# Fitting a helical minibinder to Turandot Z

The site on Protein Turandot Z from Drosophila yakuba poses a problem of mixed chemistry. Its valines, alanines and isoleucines lie beside acidic and basic side chains, so a binder must cover greasy surface without stranding charges away from water or a partner. All structures and binding effects described here are computed, not measured.

Target sequence: RMLGADFNRLQQLQRRSHQSNDANTQLKIAYEVIGIYDKYKGQKGSDLLREAQLNSEVNDFKRKNVVVDGVPAQGGGIKDAVKKIADEVPDDVKKNAKDIAVKIAKSVTKSIFKYFLN

Starting binder, 78 residues: SAEMAYLRRKIRRLIRRYRRLRAQLKAAEVEHGGDHDHPDVRYLRHQVDRSIQMIASNFRRLVRVAERDAAREAAANN

Computed backbone of the complex, before any changes:
């Protein structure tokens, strides 16, 4: 069962997501909305089939956003191995990857909003 | 690992292909006076867009493989 404060925040984030065209804002909203989803997934009253689909969408966003950040968060070996090639990626390729991540962020947040607010 | 080395090489090759396509697109735009709707320009723009997606997709795979290799090494050292 979702806390009232988290429900109210999802409603506020839904309004902000609808009103903004800023890419960074949409990505920040997606991270926050996914954080709330992760807190409540698998709990009482959940639609397990819809959750399986939604988990797949959330994981796809997390994977695709890695190019936008340019550097994985973990481990010196991973960081070194990836950083060298990340520096070779052209800036307009990074911009395109960011545009794709934003589209996915909007789709995932809409799915989460439907899951909890509908 | 062999998959890491393969993916780095593939990504570098894709970046070189991207740059080649970008130059071809620029040449086509000059040749056709900036006509965005000319078939050759539209075709090359599509190929550039696809090359961008291929680079991003292979970079994501590189990250996943690097994470698996690191987890495997950590497990082997325990």
């Amino acid at each position: 069962r979702m806390l009232g404060a988290d429900f109210n925040r999802l409603q506020q984030l839904q309004r902000r997501s609808h009103q903004s065209n800023d890419a960074n804002t949409q990505l920040k909203i997606a991270y926050e909305v996914i954080g709330i989803y992760d807190k409540y997934k698998g709990q009482k009253g959940s639609d397990l089939l819809r959750e399986a689909q939604l988990n797949s969408e959330v994981n796809d966003f997390k994977r695709k956003n890695v190019v936008v950040d340019g550097v994985p968060a973990q481990g010196g070996g991973i960081k070194d191995a990836v950083k060298k090639i990340a520096d070779e990626v052209p800036d307009d390729v990074k911009k395109n990857a960011k545009d794709i991540a934003v589209k996915i962020a909007k789709s995932v947040t809409k799915s989460i909003f439907k899951y909890f607010l509908n | 690992s062999a998959e890491m080395a393969y993916l780095r090489r593939k990504i570098r090759r894709l970046i070189r292909r991207y740059r080649r396509l970008r130059a071809q697109l620029k040449a086509a735009e000059v040749e056709h006076g900036g006509d965005h709707d000319h078939p050759d320009v539209r075709y090359l723009r599509h190929q550039v867009d696809r090359s961008i997606q291929m680079i991003a997709s292979n970079f994501r795979r590189l990250v996943r493989v690097a994470e698996r290799d690191a987890a495997r090494e950590a497990a082997a050292n325990n």

The binder meets the site with two helices. Each variant is made from the best design so far, the incumbent, and its mutations carry forward only if it ranks higher.

## The rim and centre of the interface

The first variant changes binder glutamine 53 to arginine and glutamate 67 to alanine, both in helix 2. Gln53 grazes target Ile100, and Glu67 rests on target Ile78. With these mutations, the binder is predicted to bind about as tightly. The pose shifts, Ala67 still meets Ile78, and Arg53 lies against target Lys64, where repulsion may offset any added packing.

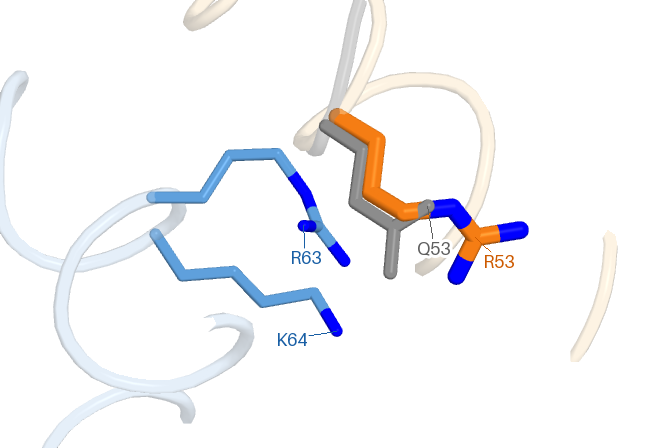
Glutamine 53 to arginine near target Arg63 and Lys64, with the old binder overlaid on the new pose, the old side chain gray, the new orange and target residues blue. In every panel, a dashed line is a polar contact in that particular model; the text follows the consensus of the predictions, so the two can differ.

In helix 1, the next variant changes arginine 12 to valine and tyrosine 18 to leucine. Arg12 forms a salt bridge with target Glu88, while Tyr18 hydrogen-bonds to target Asp92 and touches Val93. With both in place, the target is modelled as less well engaged than by the incumbent. No reliable pose emerges, but neither replacement can make those polar bonds, a plausible cause.

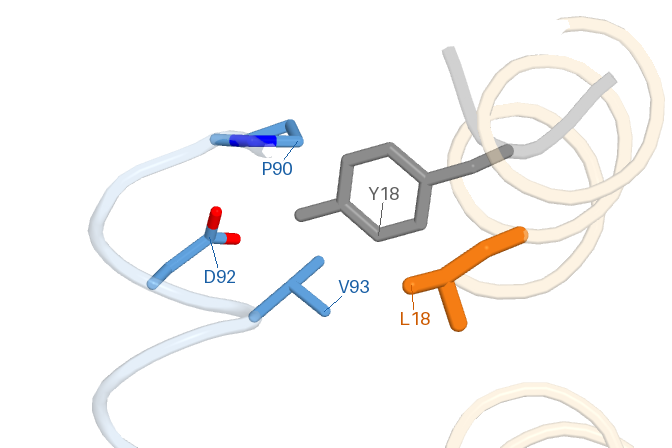
Tyrosine 18 to leucine, with target Pro90, Asp92 and Val93.

Phenylalanine 59 to tyrosine alters a helix 2 ring nestled among target Val67, Val82, Ile85 and Ala86. The mutation is expected to leave binding roughly as it is. The pose is too uncertain to show where the added hydroxyl goes.

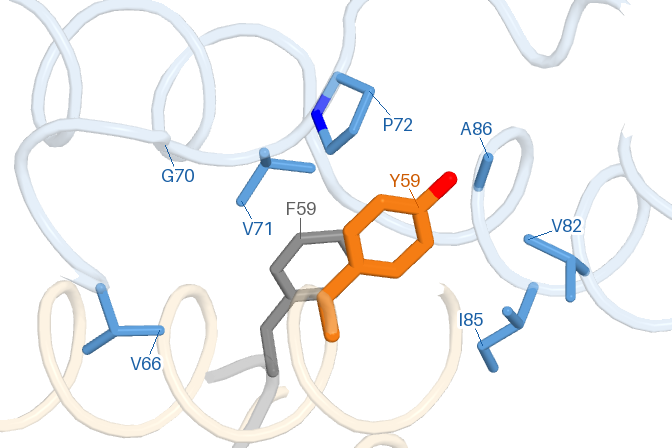
Phenylalanine 59 to tyrosine, with target Val66, Gly70, Val82, Ile85 and Ala86.

## Around target Asp92 and Val93

Tyrosine 18 to histidine replaces the ring that bonds to target Asp92 and leans on Val93. When it is introduced, predicted binding improves, and this variant becomes the incumbent. His18 keeps the hydrogen bond and settles against target Pro90, suggesting that a smaller polar ring fits this corner better.

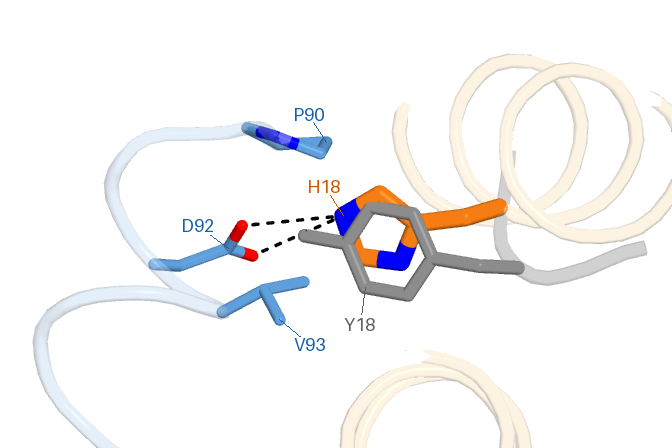
Tyrosine 18 to histidine, with target Pro90, Asp92 and Val93.

Methionine 4 to tyrosine comes with histidine 18 to valine. Met4, early in helix 1, only brushes target Ala81, whereas His18 holds target Pro90 and Asp92. Owing to this pair, the modelled interaction is undermined. There is no dependable pose, but valine, like leucine earlier, cannot hydrogen-bond to Asp92 through its side chain. Tyr4 may also contribute.

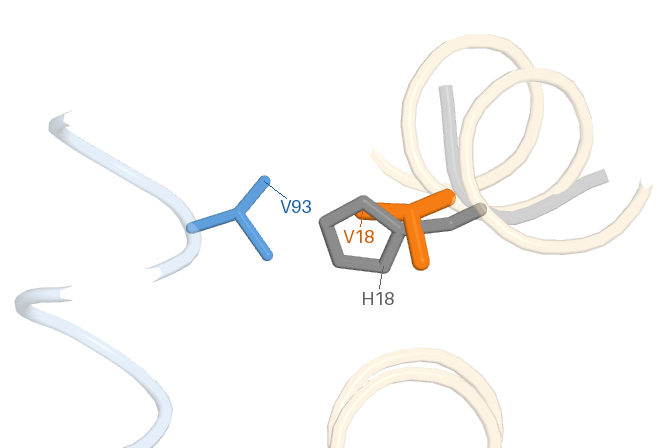
Histidine 18 to valine near target Val93, with the old binder overlaid on the new pose.

In helix 2, arginine 50 to isoleucine accompanies isoleucine 52 to serine. Arg50 has no lasting target contact, while Ile52 lies against target Val93 and Asn96. The sequence containing both is predicted to bind more tightly and becomes the incumbent. Ile50 stays clear of the target, and Ser52 only skims target Asp92, Val93 and Asn96. A small polar residue may suit this partly polar surface, though neither mutation is tested alone.

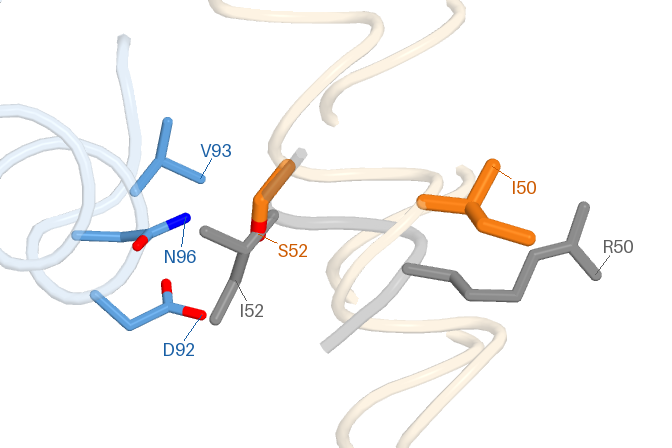
Isoleucine 52 to serine and arginine 50 to isoleucine, with target Asp92, Val93 and Asn96.

## The far end of helix 2 and the periphery

Arginine 60 to aspartate is paired with alanine 66 to tryptophan. Arg60 lies along target Arg63, Lys64 and Val67, and Ala66 just reaches target Ile78 and Val82. With these mutations, the binder is predicted to bind less tightly. Yet Asp60 forms salt bridges with Arg63 and Lys64, and Trp66 covers target Pro72, Gln74, Gly75, Ile78 and Val82. Binder Arg8 and Leu62 lose target Ile85, so the bulky ring may gain peripheral contact at the expense of central packing.

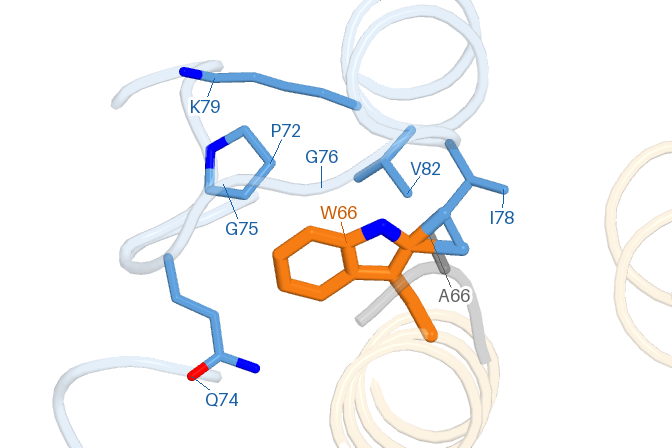
Alanine 66 to tryptophan, with target Pro72, Gln74, Gly75, Ile78 and Val82.

Glutamate 67 to aspartate shortens a side chain that now merely grazes target Pro72. With it in place, predicted engagement is about as good as the incumbent's. Asp67 only brushes target Gly76, Gly77 and Ile78, probably too lightly to matter.

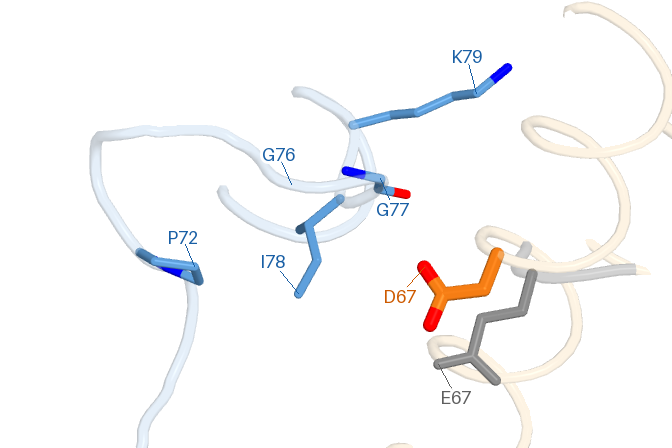
Glutamate 67 to aspartate, with target Pro72, Gly76, Gly77 and Ile78.

Valine 48 to arginine changes a helix 2 residue on the fringe of target Asp92. It is expected to leave binding much the same. Arg48 also hardly reaches Asp92 and forms no salt bridge: opposite charges nearby do not necessarily pair.

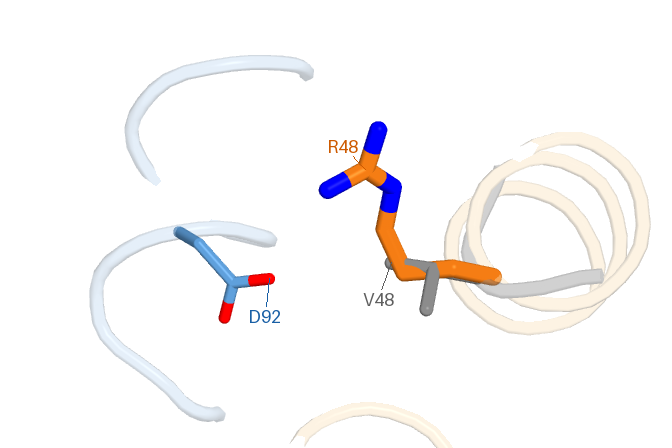
Valine 48 to arginine, with target Asp92.

Arginine 20 to serine and glutamate 31 to alanine alter helix 1 residues with no persistent target contact. When they are introduced, computed binding holds steady. The replacements also stay off the target, which likely explains the result.

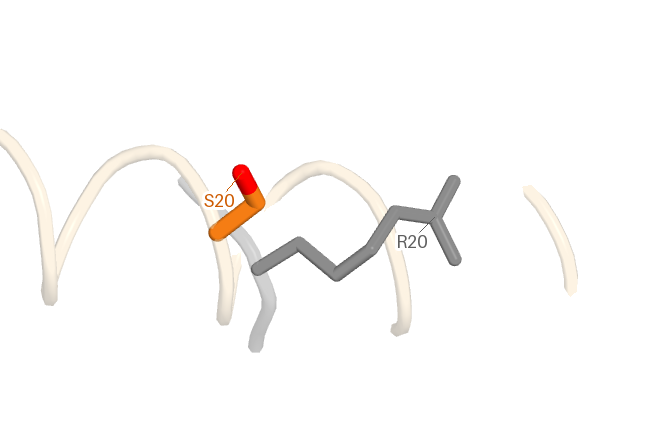
Arginine 20 to serine, with no target residue near enough to draw.

Glutamate 67 to tyrosine puts a ring at the position that skims target Pro72. The modelled interaction is essentially undisturbed. Tyr67 hydrogen-bonds to the backbone of target Gly75 and rests against Gly75 and Ile78. Losses elsewhere, including the contact of binder Phe59 with target Val82, may cancel the gain.

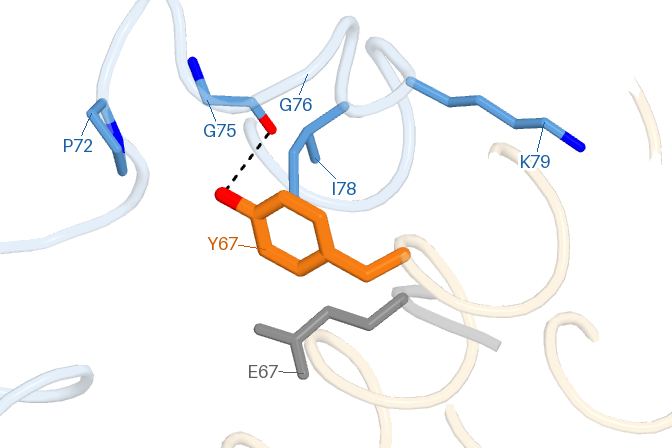
Glutamate 67 to tyrosine, with target Pro72, Gly75 and Ile78.

## The hydrophobic patch and its surroundings

Arginine 22 to serine is combined with phenylalanine 59 to tyrosine. Arg22, in helix 1, forms a salt bridge with target Asp92, and Phe59 covers target Val66, Val67, Val82, Ile85 and Ala86. This sequence is predicted to bind more loosely. Tyr59 keeps that packing and adds a hydrogen bond to the backbone of target Gly70, but Asp92 loses both the salt bridge and its hydrogen bond with binder His18. Since Tyr59 alone is neutral in the starting design, losing Arg22 is the likelier cause.

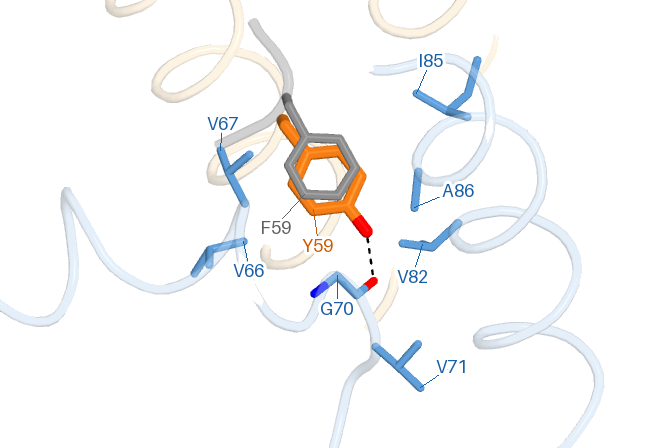
Phenylalanine 59 to tyrosine, with target Val66, Val67, Gly70, Val82, Ile85 and Ala86.

Phenylalanine 59 to leucine removes the ring from that same patch, while valine 63 to methionine changes a binder neighbour touching target Val66 and Pro72. With both, the binder is expected to hold the target less tightly. Leu59 meets only target Val67 and Val89, Met63 meets target Val66 and Ala73, and binder Leu62 loses target Ile85. Leucine probably covers the patch less fully, though methionine may share responsibility.

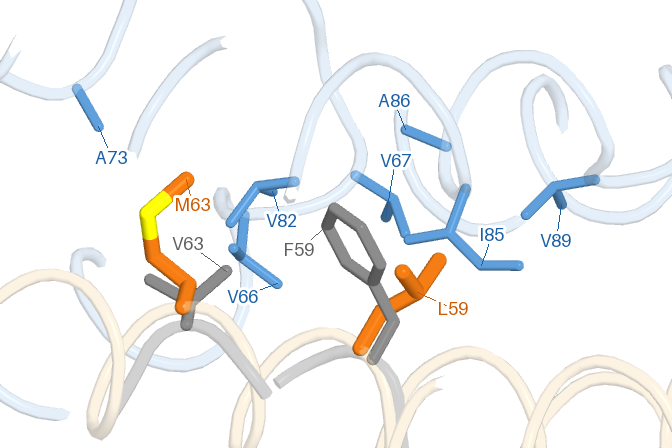
Phenylalanine 59 to leucine and valine 63 to methionine, with target Val66, Val67, Ala73, Ile85 and Val89.

Alanine 56 to leucine comes with arginine 60 to aspartate, both in helix 2. Ala56 scarcely reaches target Val67, and Arg60 lies along target Arg63, Lys64 and Val67. With the pair in place, the target is predicted to be better engaged, and this variant becomes the incumbent. Leu56 fits against target Val93, Asn96 and Ala97, Asp60 forms a salt bridge with Lys64, and binder Ser52 hydrogen-bonds to Asn96. Added packing and complementary charge plausibly cooperate, but Asp60 also appears in the weaker Trp66 variant, so it guarantees no gain.

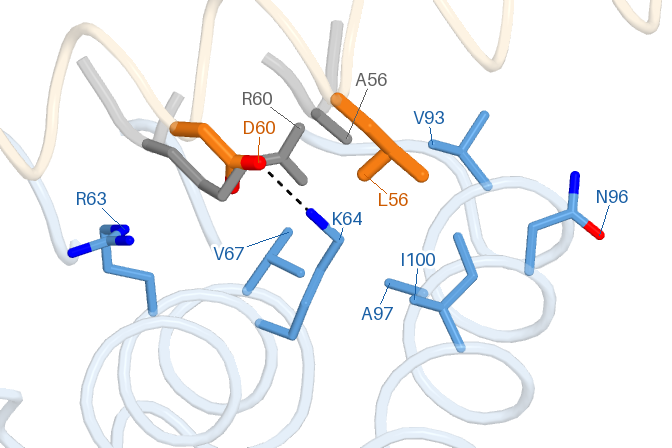
Alanine 56 to leucine and arginine 60 to aspartate, with target Arg63, Lys64, Val93, Asn96 and Ala97.

Arginine 45 to isoleucine affects a helix 2 position without a stable target partner. It is expected to make little difference to binding. Ile45 finds no partner either, so its hydrophobic surface probably goes unused.

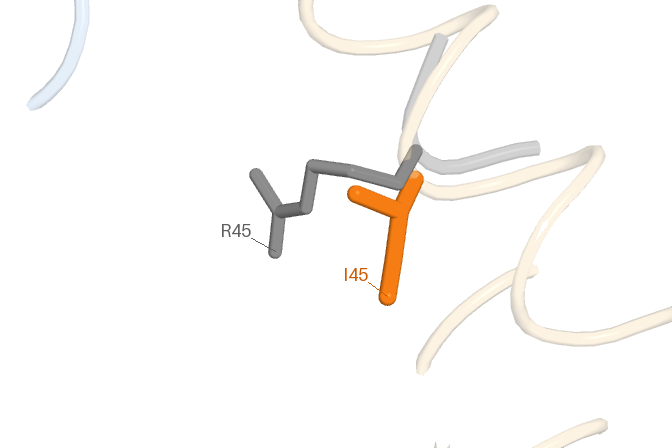
Arginine 45 to isoleucine, with no target residue near enough to draw.

Isoleucine 11 to phenylalanine accompanies glutamate 67 to methionine. Ile11, in helix 1, sits on target Ile85, while Glu67 now brushes target Arg63. When both enter the incumbent, predicted binding declines. Phe11 reaches target Ile85 and Val89, Met67 has no lasting contact, and binder Leu62 again loses Ile85. Position 67 tolerates other replacements, so crowding by Phe11 is the more plausible explanation.

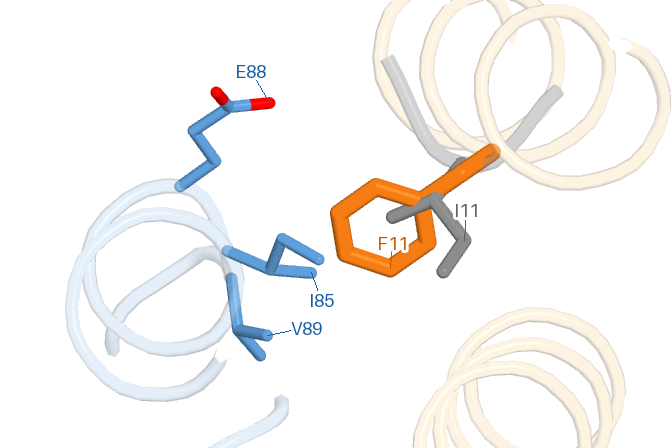
Isoleucine 11 to phenylalanine, with target Ile85, Glu88 and Val89.

Isoleucine 55 to valine trims a helix 2 side chain resting on target Val93. The computed interaction is largely undisturbed. Val55 keeps that contact, suggesting that the extra carbon is dispensable.

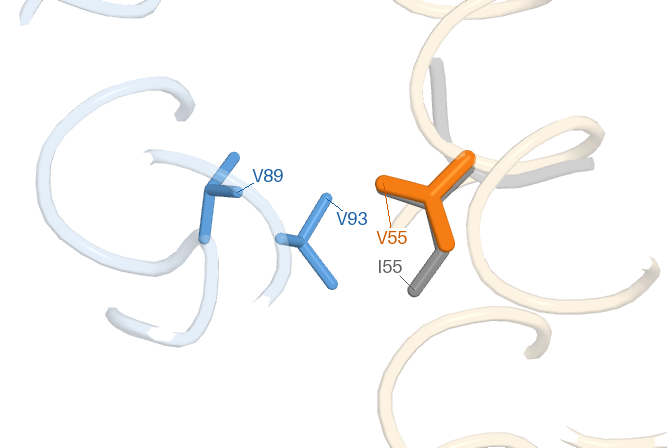
Isoleucine 55 to valine, with target Val89 and Val93.

## The interface as a whole

The best design carries tyrosine 18 to histidine, arginine 50 to isoleucine, isoleucine 52 to serine, alanine 56 to leucine and arginine 60 to aspartate. Its predicted binding is far better than the starting binder's, with moderate confidence in the modelled interface.

Final sequence: SAEMAYLRRKIRRLIRRHRRLRAQLKAAEVEHGGDHDHPDVRYLRHQVDISSQMILSNFDRLVRVAERDAAREAAANN

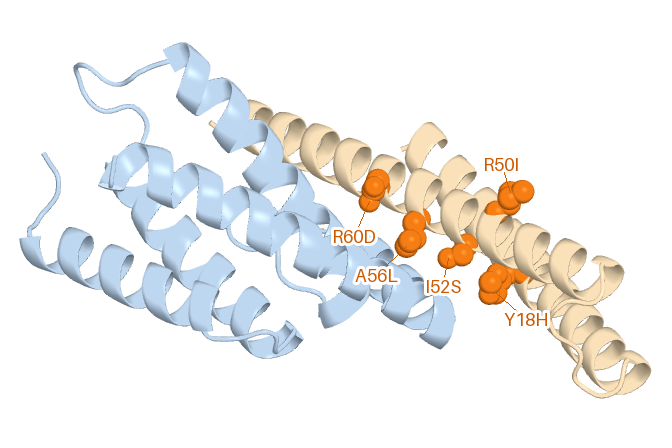
The final complex, with the target pale blue, the binder pale orange and side chains that differ from the start as orange spheres.

The predictions favor a closely fitted hydrophobic centre: an aromatic ring at binder position 59 over the valine-rich patch, Ile11 and Leu62 against target Ile85, and aliphatic side chains at 55 and 56 against target Val93. Around it they favor matched polar partners, with binder His18 and Arg22 on target Asp92, Arg12 on target Glu88, Ser52 on target Asn96 and Asp60 on target Lys64. Of the retained mutations, only His18 shows its benefit in isolation.

The predictions disfavor variants that strip the partners from target Asp92 and Glu88, shrink the side chain at binder position 59, or add bulk at 11 or 66, although each warning rests on paired mutations. Changes at 20, 31, 45, 48 and 67 offer little, and extra contact at the rim appears a poor trade whenever packing on target Ile85 is lost.